# Mutating a nanobody against a TenA family regulator

Our target was a bacterial TenA family transcriptional regulator: MSKVTETSSATRARSVHHPSVKRELSESPHPDWVQRMIPGLQRELAEVLDCPLFRATVEGPLPERSWRNTVKEFFGVVESFPKYMGISLAKTTFGRRPGDALARDWLIGNIRTEARHAQWYIDWAVGLGIRYEELVEHRPGPEVLAVQEFLWSMAYRGSLAESFAAVNYAIEGSTGEWTRLVIPAFRQYFGDDKQTLMWLVEHAEYDDAHPREALELIKLTVTDEADQRKTEYAARRSLQLFRRGFDACHTLHTAPGRGLDPHAL

We started from this nanobody, numbered sequentially along the chain: DVQLVESGGGLVQPGGSLRLSCAASESIFFLVVMAWYRQGPGEQRELVAVIVSPSFIKYADSVKGRFTISRDNAKNMVYLLMSNLRPEDTAVYYCNRSAGGPWGQGTQVTVSS

A model of the two together, with the target as the first chain:
């Protein structure tokens, strides 16, 4: 309702019904369970950011083959972001919880935004030398598949708070952090190639508010103490799987054209 | 939003030391990658150091071996210990999580004999 003006002919005296969505999702005091959760999630995020791929990228030169592997492996996750949120949208119901109306409005706006990001990701992949057909037909190895399927599980089977915690808080939030960490190396490699860099730039520099707003929505939509624990688990496990996915993409670099070999199991 | 406040600057002789502090107003998930930047008179802002974890730190070549970045997550603090200071280290120093801003007021370091 952030764009809706007060146009009711019968109720002009009640002009207080137009708060911006941004103001309604401003940071609020954290309840105790959130205060306890954040340090643990910071440690898990540090483990993601400390992975060999990101270390090699920061040190330089850009590990091109590993990044081609990484971009191919994670396309299914990136392309699915608006889909995960579509399932979250289906969980919202007016009158059920105070946060459901805000969550609905927020999700509708973000689905529109995330649907456009897939093309920027494709542009990044093409800039790295990946053919479009190669990208869209790629099947991820077990580690990235686990990321992809865990997020689907949270979206389908989890509570609204679990879905926000895994998708919009942990994975999207960590993506802001790792893109900020690696973007200097990509700028050095690609120079002024804005088309190739747009996905990285958007996530590093312009998309910072969404994970913070997701946390506020989590606080408004979590149902009870059990849901608090499941929500923390969803965020934590997402980060742990993310780290393993990045490690596998760097390890996959040593075996051209093959992910983890199924026959080695 | 999180407020980042720099302190600890001052006037120091060449060869001296200073410890800069960066205080965050609250603990949040997204303060894992932290950095110090500096801007000298008439110069562009440049990265000085970035910290991800105690074992993952990168320094600009110009300060490597002389500056040490560290953090205390319990206190929501990031530090820059500057040793063997040179006149070319004179600048306003800023802490930040992103090169895109917003930037605080910073803390002035002046190295002068």
């Amino acid at each position: 309702m952030s764009k809706v003006t007060e146009t009711s002919s019968a109720t002009r005296a009640r002009s207080v019904h137009h708060p911006s969505v941004k103001r309604e999702l401003s940071e609020s005091p954290h309840p105790d369970w959130v205060q306890r959760m954040i340090p643990g999630l910071q440690r898990e995020l540090a483990e993601v950011l400390d992975c060999p791929l990101f270390r090699a990228t920061v040190e330089g030169p850009l590990p091109e083959r590993s990044w081609r592997n990484t971009v191919k492996e994670f396309f299914g996750v990136v392309e699915s972001f608006p889909k995960y949120m579509g399932i979250s949208l289906a969980k919202t119901t007016f009158g059920r919880r105070p946060g459901d109306a805000l969550a609905r409005d927020w999700l509708i706006g973000n689905i529109r935004t995330e649907a456009r990001h897939a093309q920027w990701y494709i542009d990044w992949a093409v800039g790295l030398g990946i053919r479009y057909e190669e990208l869209v037909e790629h099947r991820p190895g077990p580690e990235v598949l686990a990321v992809q399927e865990f997020l689907w599980s949270m979206a389908y089977r989890g509570s609204l708070a679990e879905s926000f915690a895994a998708v919009n808080y942990a994975i999207e939030g960590s993506t802001g952090e790792w893109t900020r960490l690696v973007i200097p190396a990509f700028r050095q490699y690609f120079g002024d190639d804005k088309q190739t860099l747009m996905w990285l730039v958007e996530h590093a520099e312009y998309d910072d508010a969404h994970p913070r707003e997701a946390l506020e929505l989590i606080k408004l939509t979590v149902t009870d103490e059990a849901d608090q624990r499941k929500t923390e688990y969803a965020a934590r496990r997402s980060l742990q799987l993310f780290r393993r996915g990045f490690d596998a993409c760097h390890t996959l670099h040593t075996a051209p054209g093959r992910g983890l070999d199924p026959h080695a199991l | 939003d999180v407020q980042l406040v720099e302190s600890g600057g001052g006037l120091v002789q060449p060869g001296g030391s200073l410890r800069l502090s960066c205080a965050a107003s609250e603990s949040i998930f997204f303060l894992v990658v932290m950095a110090w930047y500096r801007q000298g008179p008439g110069e562009q802002r440049e990265l000085v150091a970035v910290i991800v974890s105690p074992s993952f730190i990168k320094y600009a070549d110009s300060v490597k071996g002389r500056f040490t970045i560290s953090r205390d997550n319990a206190k929501n603090m990031v530090y820059l210990l500057m040793s063997n200071l040179r006149p070319e280290d004179t600048a306003v120093y800023y802490c930040n999580r992103s090169a895109g801003g917003p930037w605080g007021q910073g803390t002035q370091v002046t190295v002068s004999s």

Every structure and binding effect here was predicted by computation, not measured.

## CDR2 and the charged contacts

The first trial was Ser55Asp/Phe56Lys, in the binder's CDR2. Ser55 had hydrogen-bonded to target Asp50 and Arg55, while Phe56 lay against target Leu49, Asp50, Arg55, Val58 and Leu181.

Predicted binding was reduced. The pose shifted, Lys56 met target Ala46 and formed a salt bridge with Asp50, and Asp55 only grazed target Arg43. The new ion pair probably could not replace the ring's broad packing, although either mutation could have been responsible.

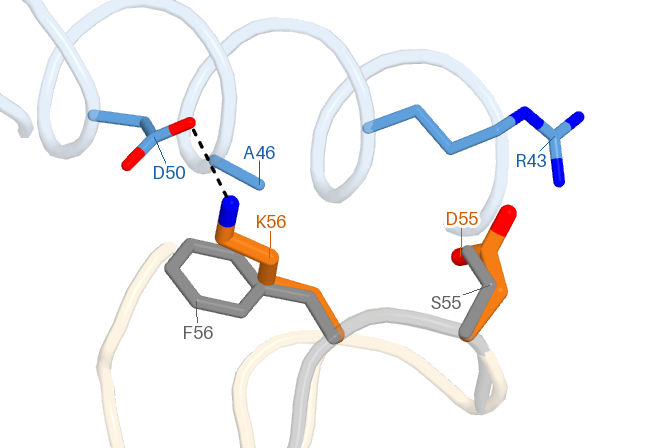
Ser55Asp/Phe56Lys near target Arg43, Ala46 and Asp50, with the old binder overlaid on the new pose, old side chains gray, new ones orange and target residues blue. Throughout, dashed lines are the polar contacts of just the one model drawn; the text goes by what most predictions agree on, which may be fewer bonds.

Next came Glu26Lys/Arg97Asp. In CDR1, Glu26 had sat near the like charge of target Glu27. In CDR3, Arg97 had formed salt bridges with target Glu177 and Asp208, close to Arg180.

This pair underperformed in silico. Lys26 found no lasting partner, and Asp97 merely brushed target Arg180. Putting an acid where two target acids had been paired was a plausible cost, though it was not tested alone.

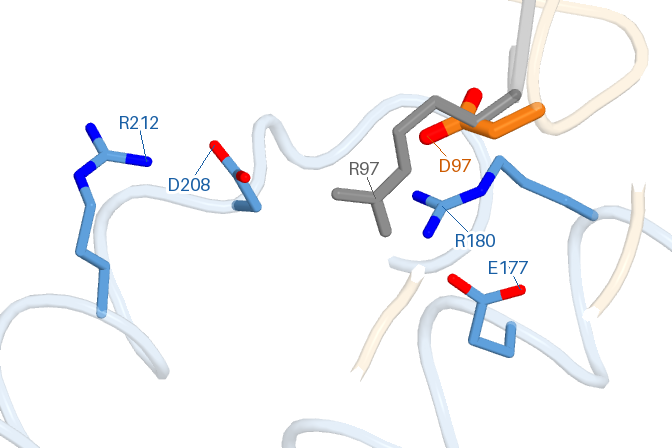
Arg97Asp with target Glu177, Arg180, Asp208 and Arg212.

Ser27Asp/Ser55Arg then replaced two binder serines. Ser27 had lightly touched target His30, Ile38 and Gln42, and Ser55 had its hydrogen bonds to target Asp50 and Arg55.

Predicted binding was essentially unchanged, so the starting design remained the incumbent. Asp27 stayed peripheral. The new arginine formed salt bridges with target Glu47 and Asp50 but also approached the target's own Arg55, and binder Asp1 lost its bridge to target Arg212. Gains and losses may have cancelled.

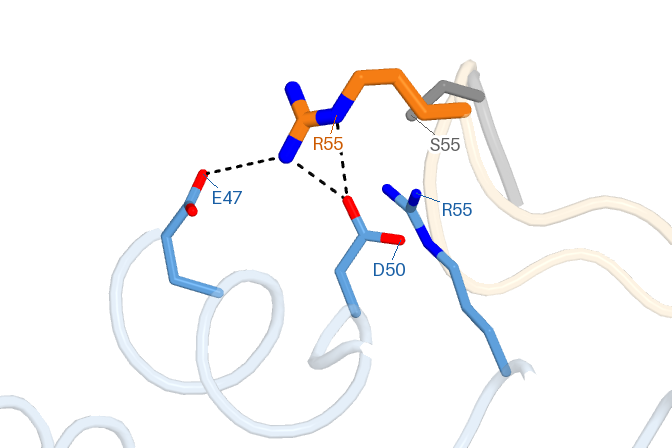
Ser55Arg with target Glu47, Asp50 and Arg55.

## CDR1 against the helices

Phe29His/Phe30Asn took us to the aromatic pair in CDR1. Phe29 had rested on target Leu41, Leu45, Tyr169, Ala170 and Leu239, and Phe30 on target Tyr169, Gly173, Glu177 and Pro211.

Computed binding went down. His29 made no steady contact, and Asn30 offered just a hydrogen bond to target Gln42. Uncovering so much nonpolar surface likely hurt, but the trial could not tell us which ring mattered more.

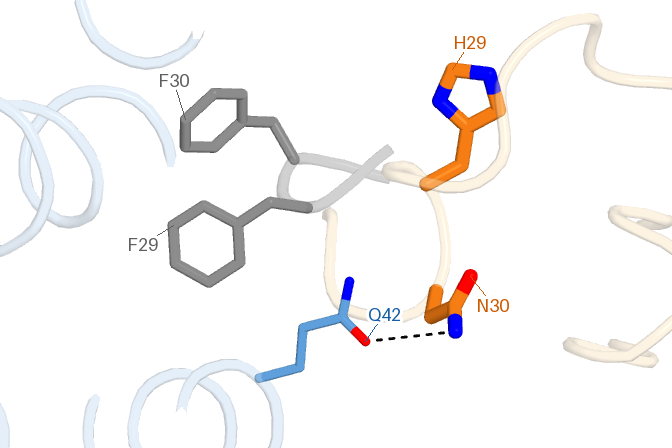
Phe29His/Phe30Asn with target Gln42, the old binder overlaid on the new pose.

The following trial was Val32Leu/Ser98Gly. Binder Val32 had touched target Leu45, Ala46 and Leu49, while Ser98, in CDR3, leaned on target Arg180.

Predicted binding was improved, and this design became the incumbent. Leu32 kept all three partners and added a backbone hydrogen bond to target Glu177, while binder Val33 gained contact with target Leu49. Gly98 hardly met the target, but its neighbors Arg97 and Ala99 settled against target Arg180. Leucine may have filled the hydrophobic patch better, or glycine may have let CDR3 relax; we could not assign the credit.

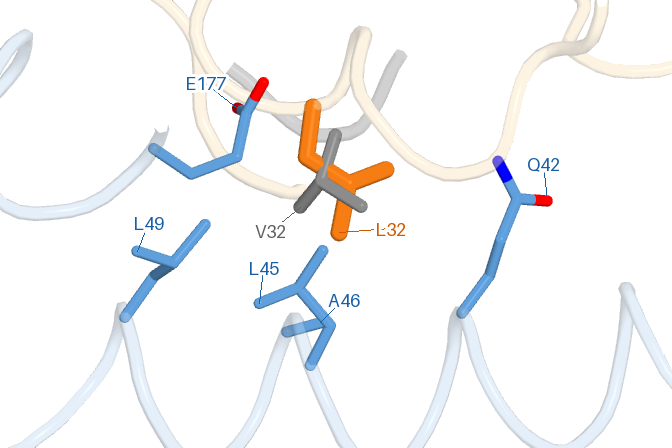
Val32Leu with target Gln42, Leu45, Ala46, Leu49 and Glu177.

## CDR3 and the acidic pair

On that background, Arg97Ile changed the binder arginine that bridged target Glu177 and Asp208 and lay along Arg180.

Computed binding went down sharply. Ile97 still rested on target Arg180 and made a backbone hydrogen bond to it, but both salt bridges vanished, as did binder Ala99's contacts with target Arg180 and Arg187. Pairing with the two acids was apparently worth much more than relief from a nearby positive charge.

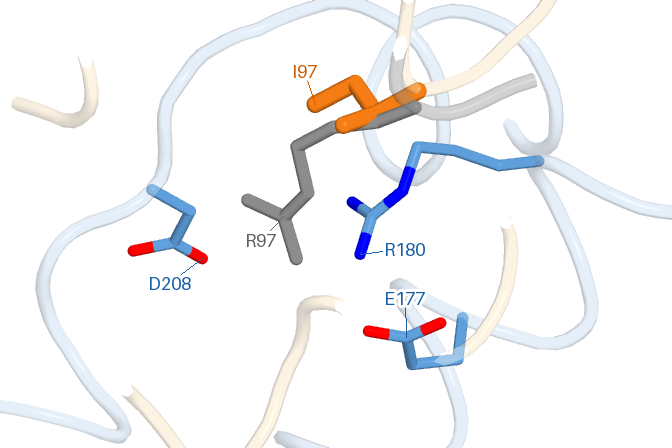
Arg97Ile with target Glu177, Arg180 and Asp208.

## CDR2 around target Arg55 and Val58

Lys58Arg exchanged one basic residue for another. Binder Lys58 had lain against target Val58 and hydrogen-bonded to its backbone.

The mutation was predicted to diminish binding. Arg58 kept the packing and gained a salt bridge with target Glu59, but it lost the hydrogen bond and came near target Arg55. Repulsion there, or the bulkier head group, may have outweighed the new bridge.

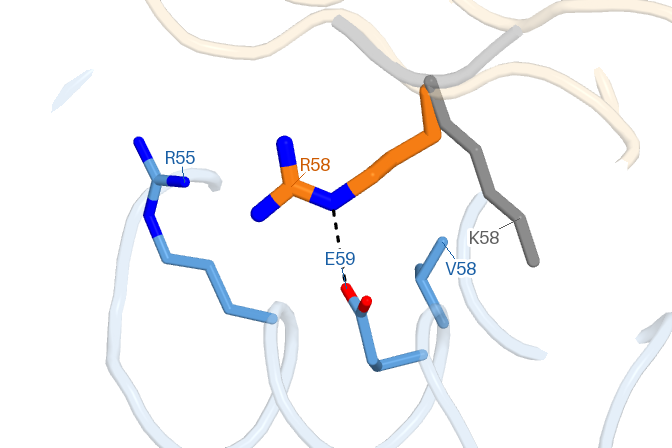
Lys58Arg with target Arg55, Val58 and Glu59.

Then came Ser55Val. In the incumbent, Ser55 made a backbone hydrogen bond to target Arg55.

The variant underperformed in silico. That backbone bond survived, and binder Ser53 even gained a hydrogen bond to target Asp50, so the contacts did not explain the result.

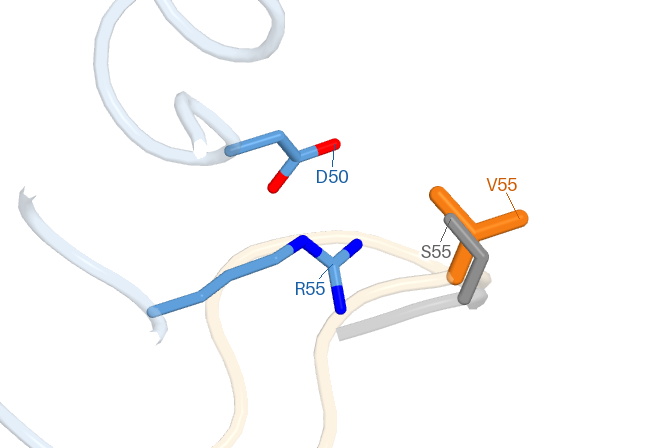
Ser55Val with target Asp50 and Arg55.

Next door, Phe56Leu put an aliphatic side chain in place of the binder ring that spanned target Leu49, Asp50, Arg55, Val58 and Leu181.

Predicted binding was greatly reduced. Leu56 reached only target Asp50. The effect spread to CDR1, where Leu32 let go of target Ala46 and Val33 of target Leu49. Hydrophobicity alone seemed insufficient: the ring's reach and flat face probably helped seat both loops.

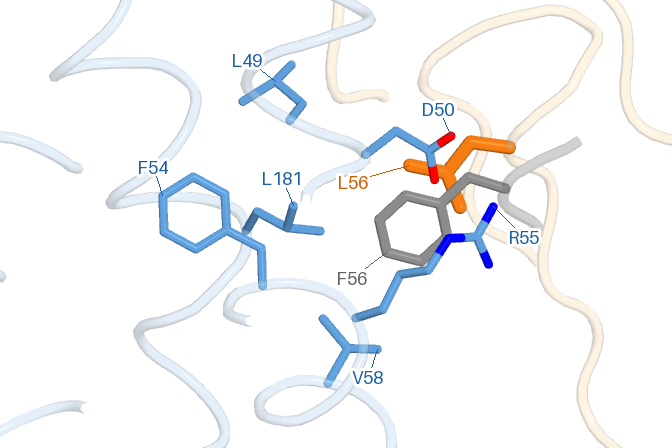
Phe56Leu with target Leu49, Asp50, Phe54, Arg55, Val58 and Leu181.

Lys58His returned to the binder lysine that touched target Val58 and bonded to its backbone.

Computed binding went up, and His58 joined the incumbent. It simply rested on target Val58, without the hydrogen bond. With no contact gained, the reason was uncertain. Histidine, being compact and mostly neutral, may have suited the neighborhood of target Arg55 better than either lysine or arginine.

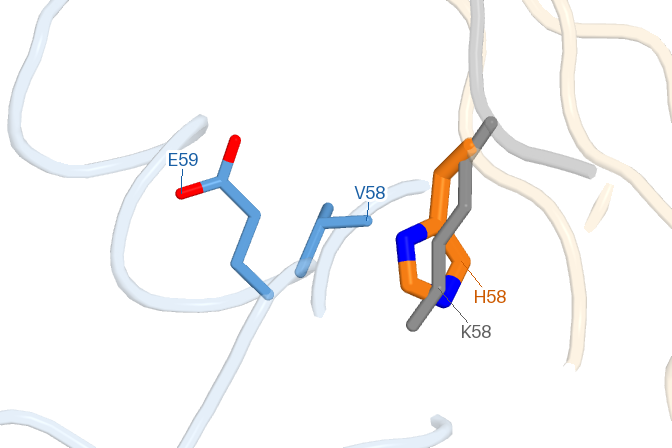
Lys58His with target Val58 and Glu59.

## CDR1 around target Leu45

Leu32Lys altered the binder leucine that sat on target Leu45, Ala46 and Leu49 and made a backbone hydrogen bond to Glu177.

It underperformed the incumbent in silico by a wide margin. Lys32 only skimmed target Glu177, while binder Phe29 lost target Leu45 and binder Val33 lost target Leu49. Burying a charge is costly, so this patch likely needed a nonpolar partner despite the acid nearby.

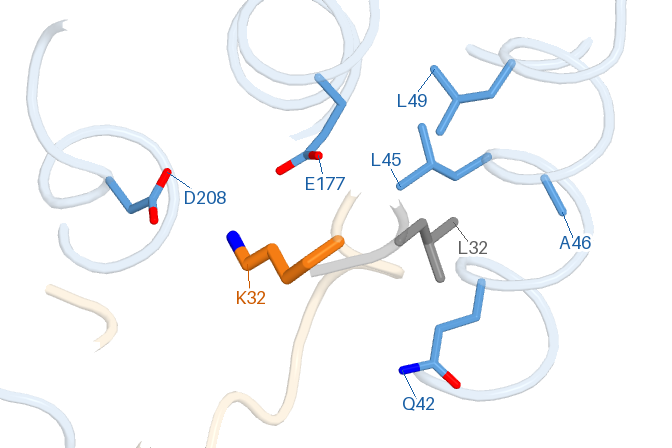
Leu32Lys with target Gln42, Leu45, Ala46, Leu49, Glu177 and Asp208.

In the same loop came Phe29Glu. By then, binder Phe29 lay against target Leu41, Gln42, Leu45 and Tyr169.

This mutation was predicted to boost binding and was carried forward. Glu29 contacted target Ile38, Leu41, Gln42 and Tyr169, with a backbone hydrogen bond to Gln42 and a hydrogen bond to Tyr169. Binder Phe30 also picked up target Ser174. Glutamate seemed to suit a partly polar site, its carbon stem packing while its tip accepted a hydrogen bond. The earlier His29 had made no such contacts, though that design had also lacked Phe30.

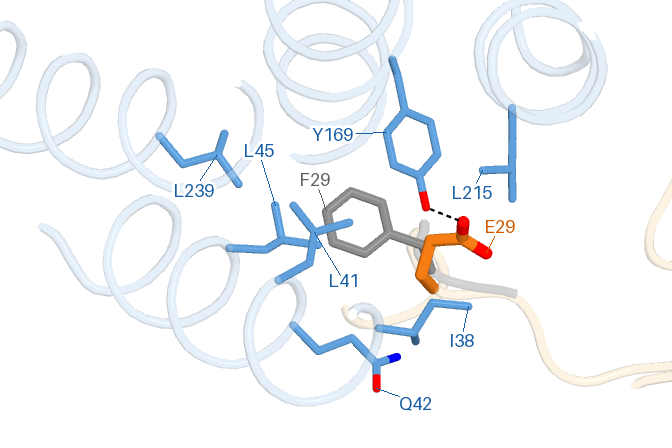
Phe29Glu with target residues including Ile38, Leu41, Gln42, Leu45 and Tyr169.

## CDR3 and the neighboring loops

Glu29Phe/Gly98Ser restored two starting residues. Binder Glu29 had held its packing and its hydrogen bonds to target Gln42 and Tyr169, while Gly98 had only brushed target Arg180 and Pro184.

Computed binding went down steeply. Phe29 resumed its former packing without those bonds, Ser98 leaned on target Arg180 again, and binder Phe30 lost target Ser174. The drop looked larger than the gain from Phe29Glu alone, hinting that Gly98 also contributed, although it was never changed by itself.

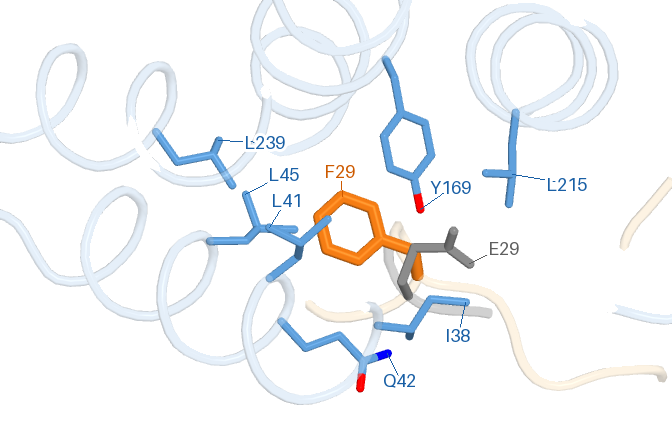
Glu29Phe with target residues including Ile38, Leu41, Gln42, Leu45 and Tyr169.

Phe56Tyr/Arg97Lys made two conservative swaps. Binder Phe56 had covered target Leu49, Asp50, Arg55, Val58 and Leu181, and Arg97 had bridged target Glu177 and Asp208 alongside Arg180.

The pair was predicted to diminish binding severely. Tyr56 lost target Val58 and Leu181. Lys97 kept target Asp208 and made a backbone hydrogen bond to Arg180, but gave up Glu177. Binder Glu29 also lost its bond to target Tyr169. The added hydroxyl may have fitted poorly, or lysine may have been unable to span both acids; the trial did not separate them.

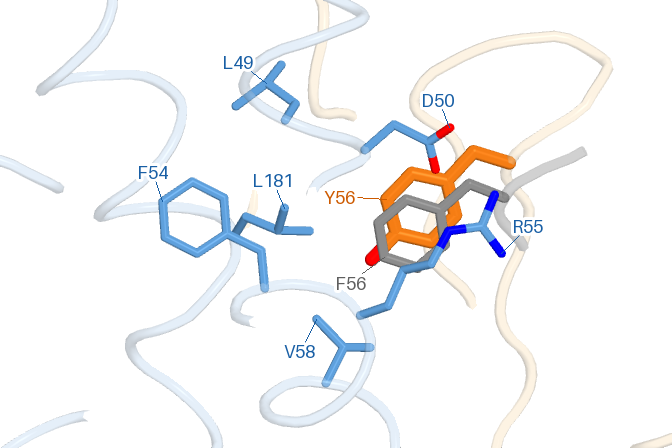
Phe56Tyr with target Leu49, Asp50, Phe54, Arg55, Val58 and Leu181.

## The whole interface

The best design carried Phe29Glu/Val32Leu/Lys58His/Ser98Gly and far outperformed the starting nanobody in silico: DVQLVESGGGLVQPGGSLRLSCAASESIEFLLVMAWYRQGPGEQRELVAVIVSPSFIHYADSVKGRFTISRDNAKNMVYLLMSNLRPEDTAVYYCNRGAGGPWGQGTQVTVSS

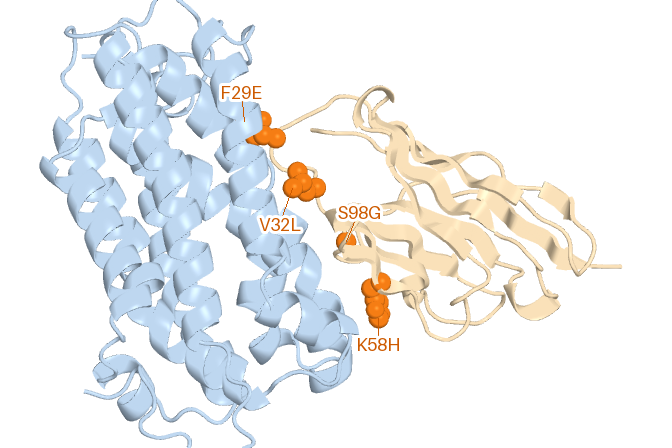
The final complex, with the target pale blue, the binder pale orange and the side chains of Phe29Glu/Val32Leu/Lys58His/Ser98Gly as orange spheres.

So what did this target want from a binder? The predictions favored a hydrophobic center, with binder Phe30, Leu32, Val33, Val52 and Phe56 covering the helical surface around target Leu45, Leu49, Tyr169 and Leu181. Position 32 did best with a nonpolar side chain, and position 56 with phenylalanine. Beside that center, they favored binder Arg97 pairing with both target Glu177 and Asp208; every replacement tried lost the Glu177 bridge.

Around the edges, the predictions favored glutamate at binder position 29, bonded to target Tyr169, and histidine at 58. Glycine at 98 and retaining serine at 55 were more tentative preferences.

They argued against a positive charge at binder position 32, a smaller side chain at 56, valine at 55, arginine at 58, and removing both CDR1 phenylalanines together. Nor was a new salt bridge enough to improve predicted binding where it came with lost packing or a like charge nearby.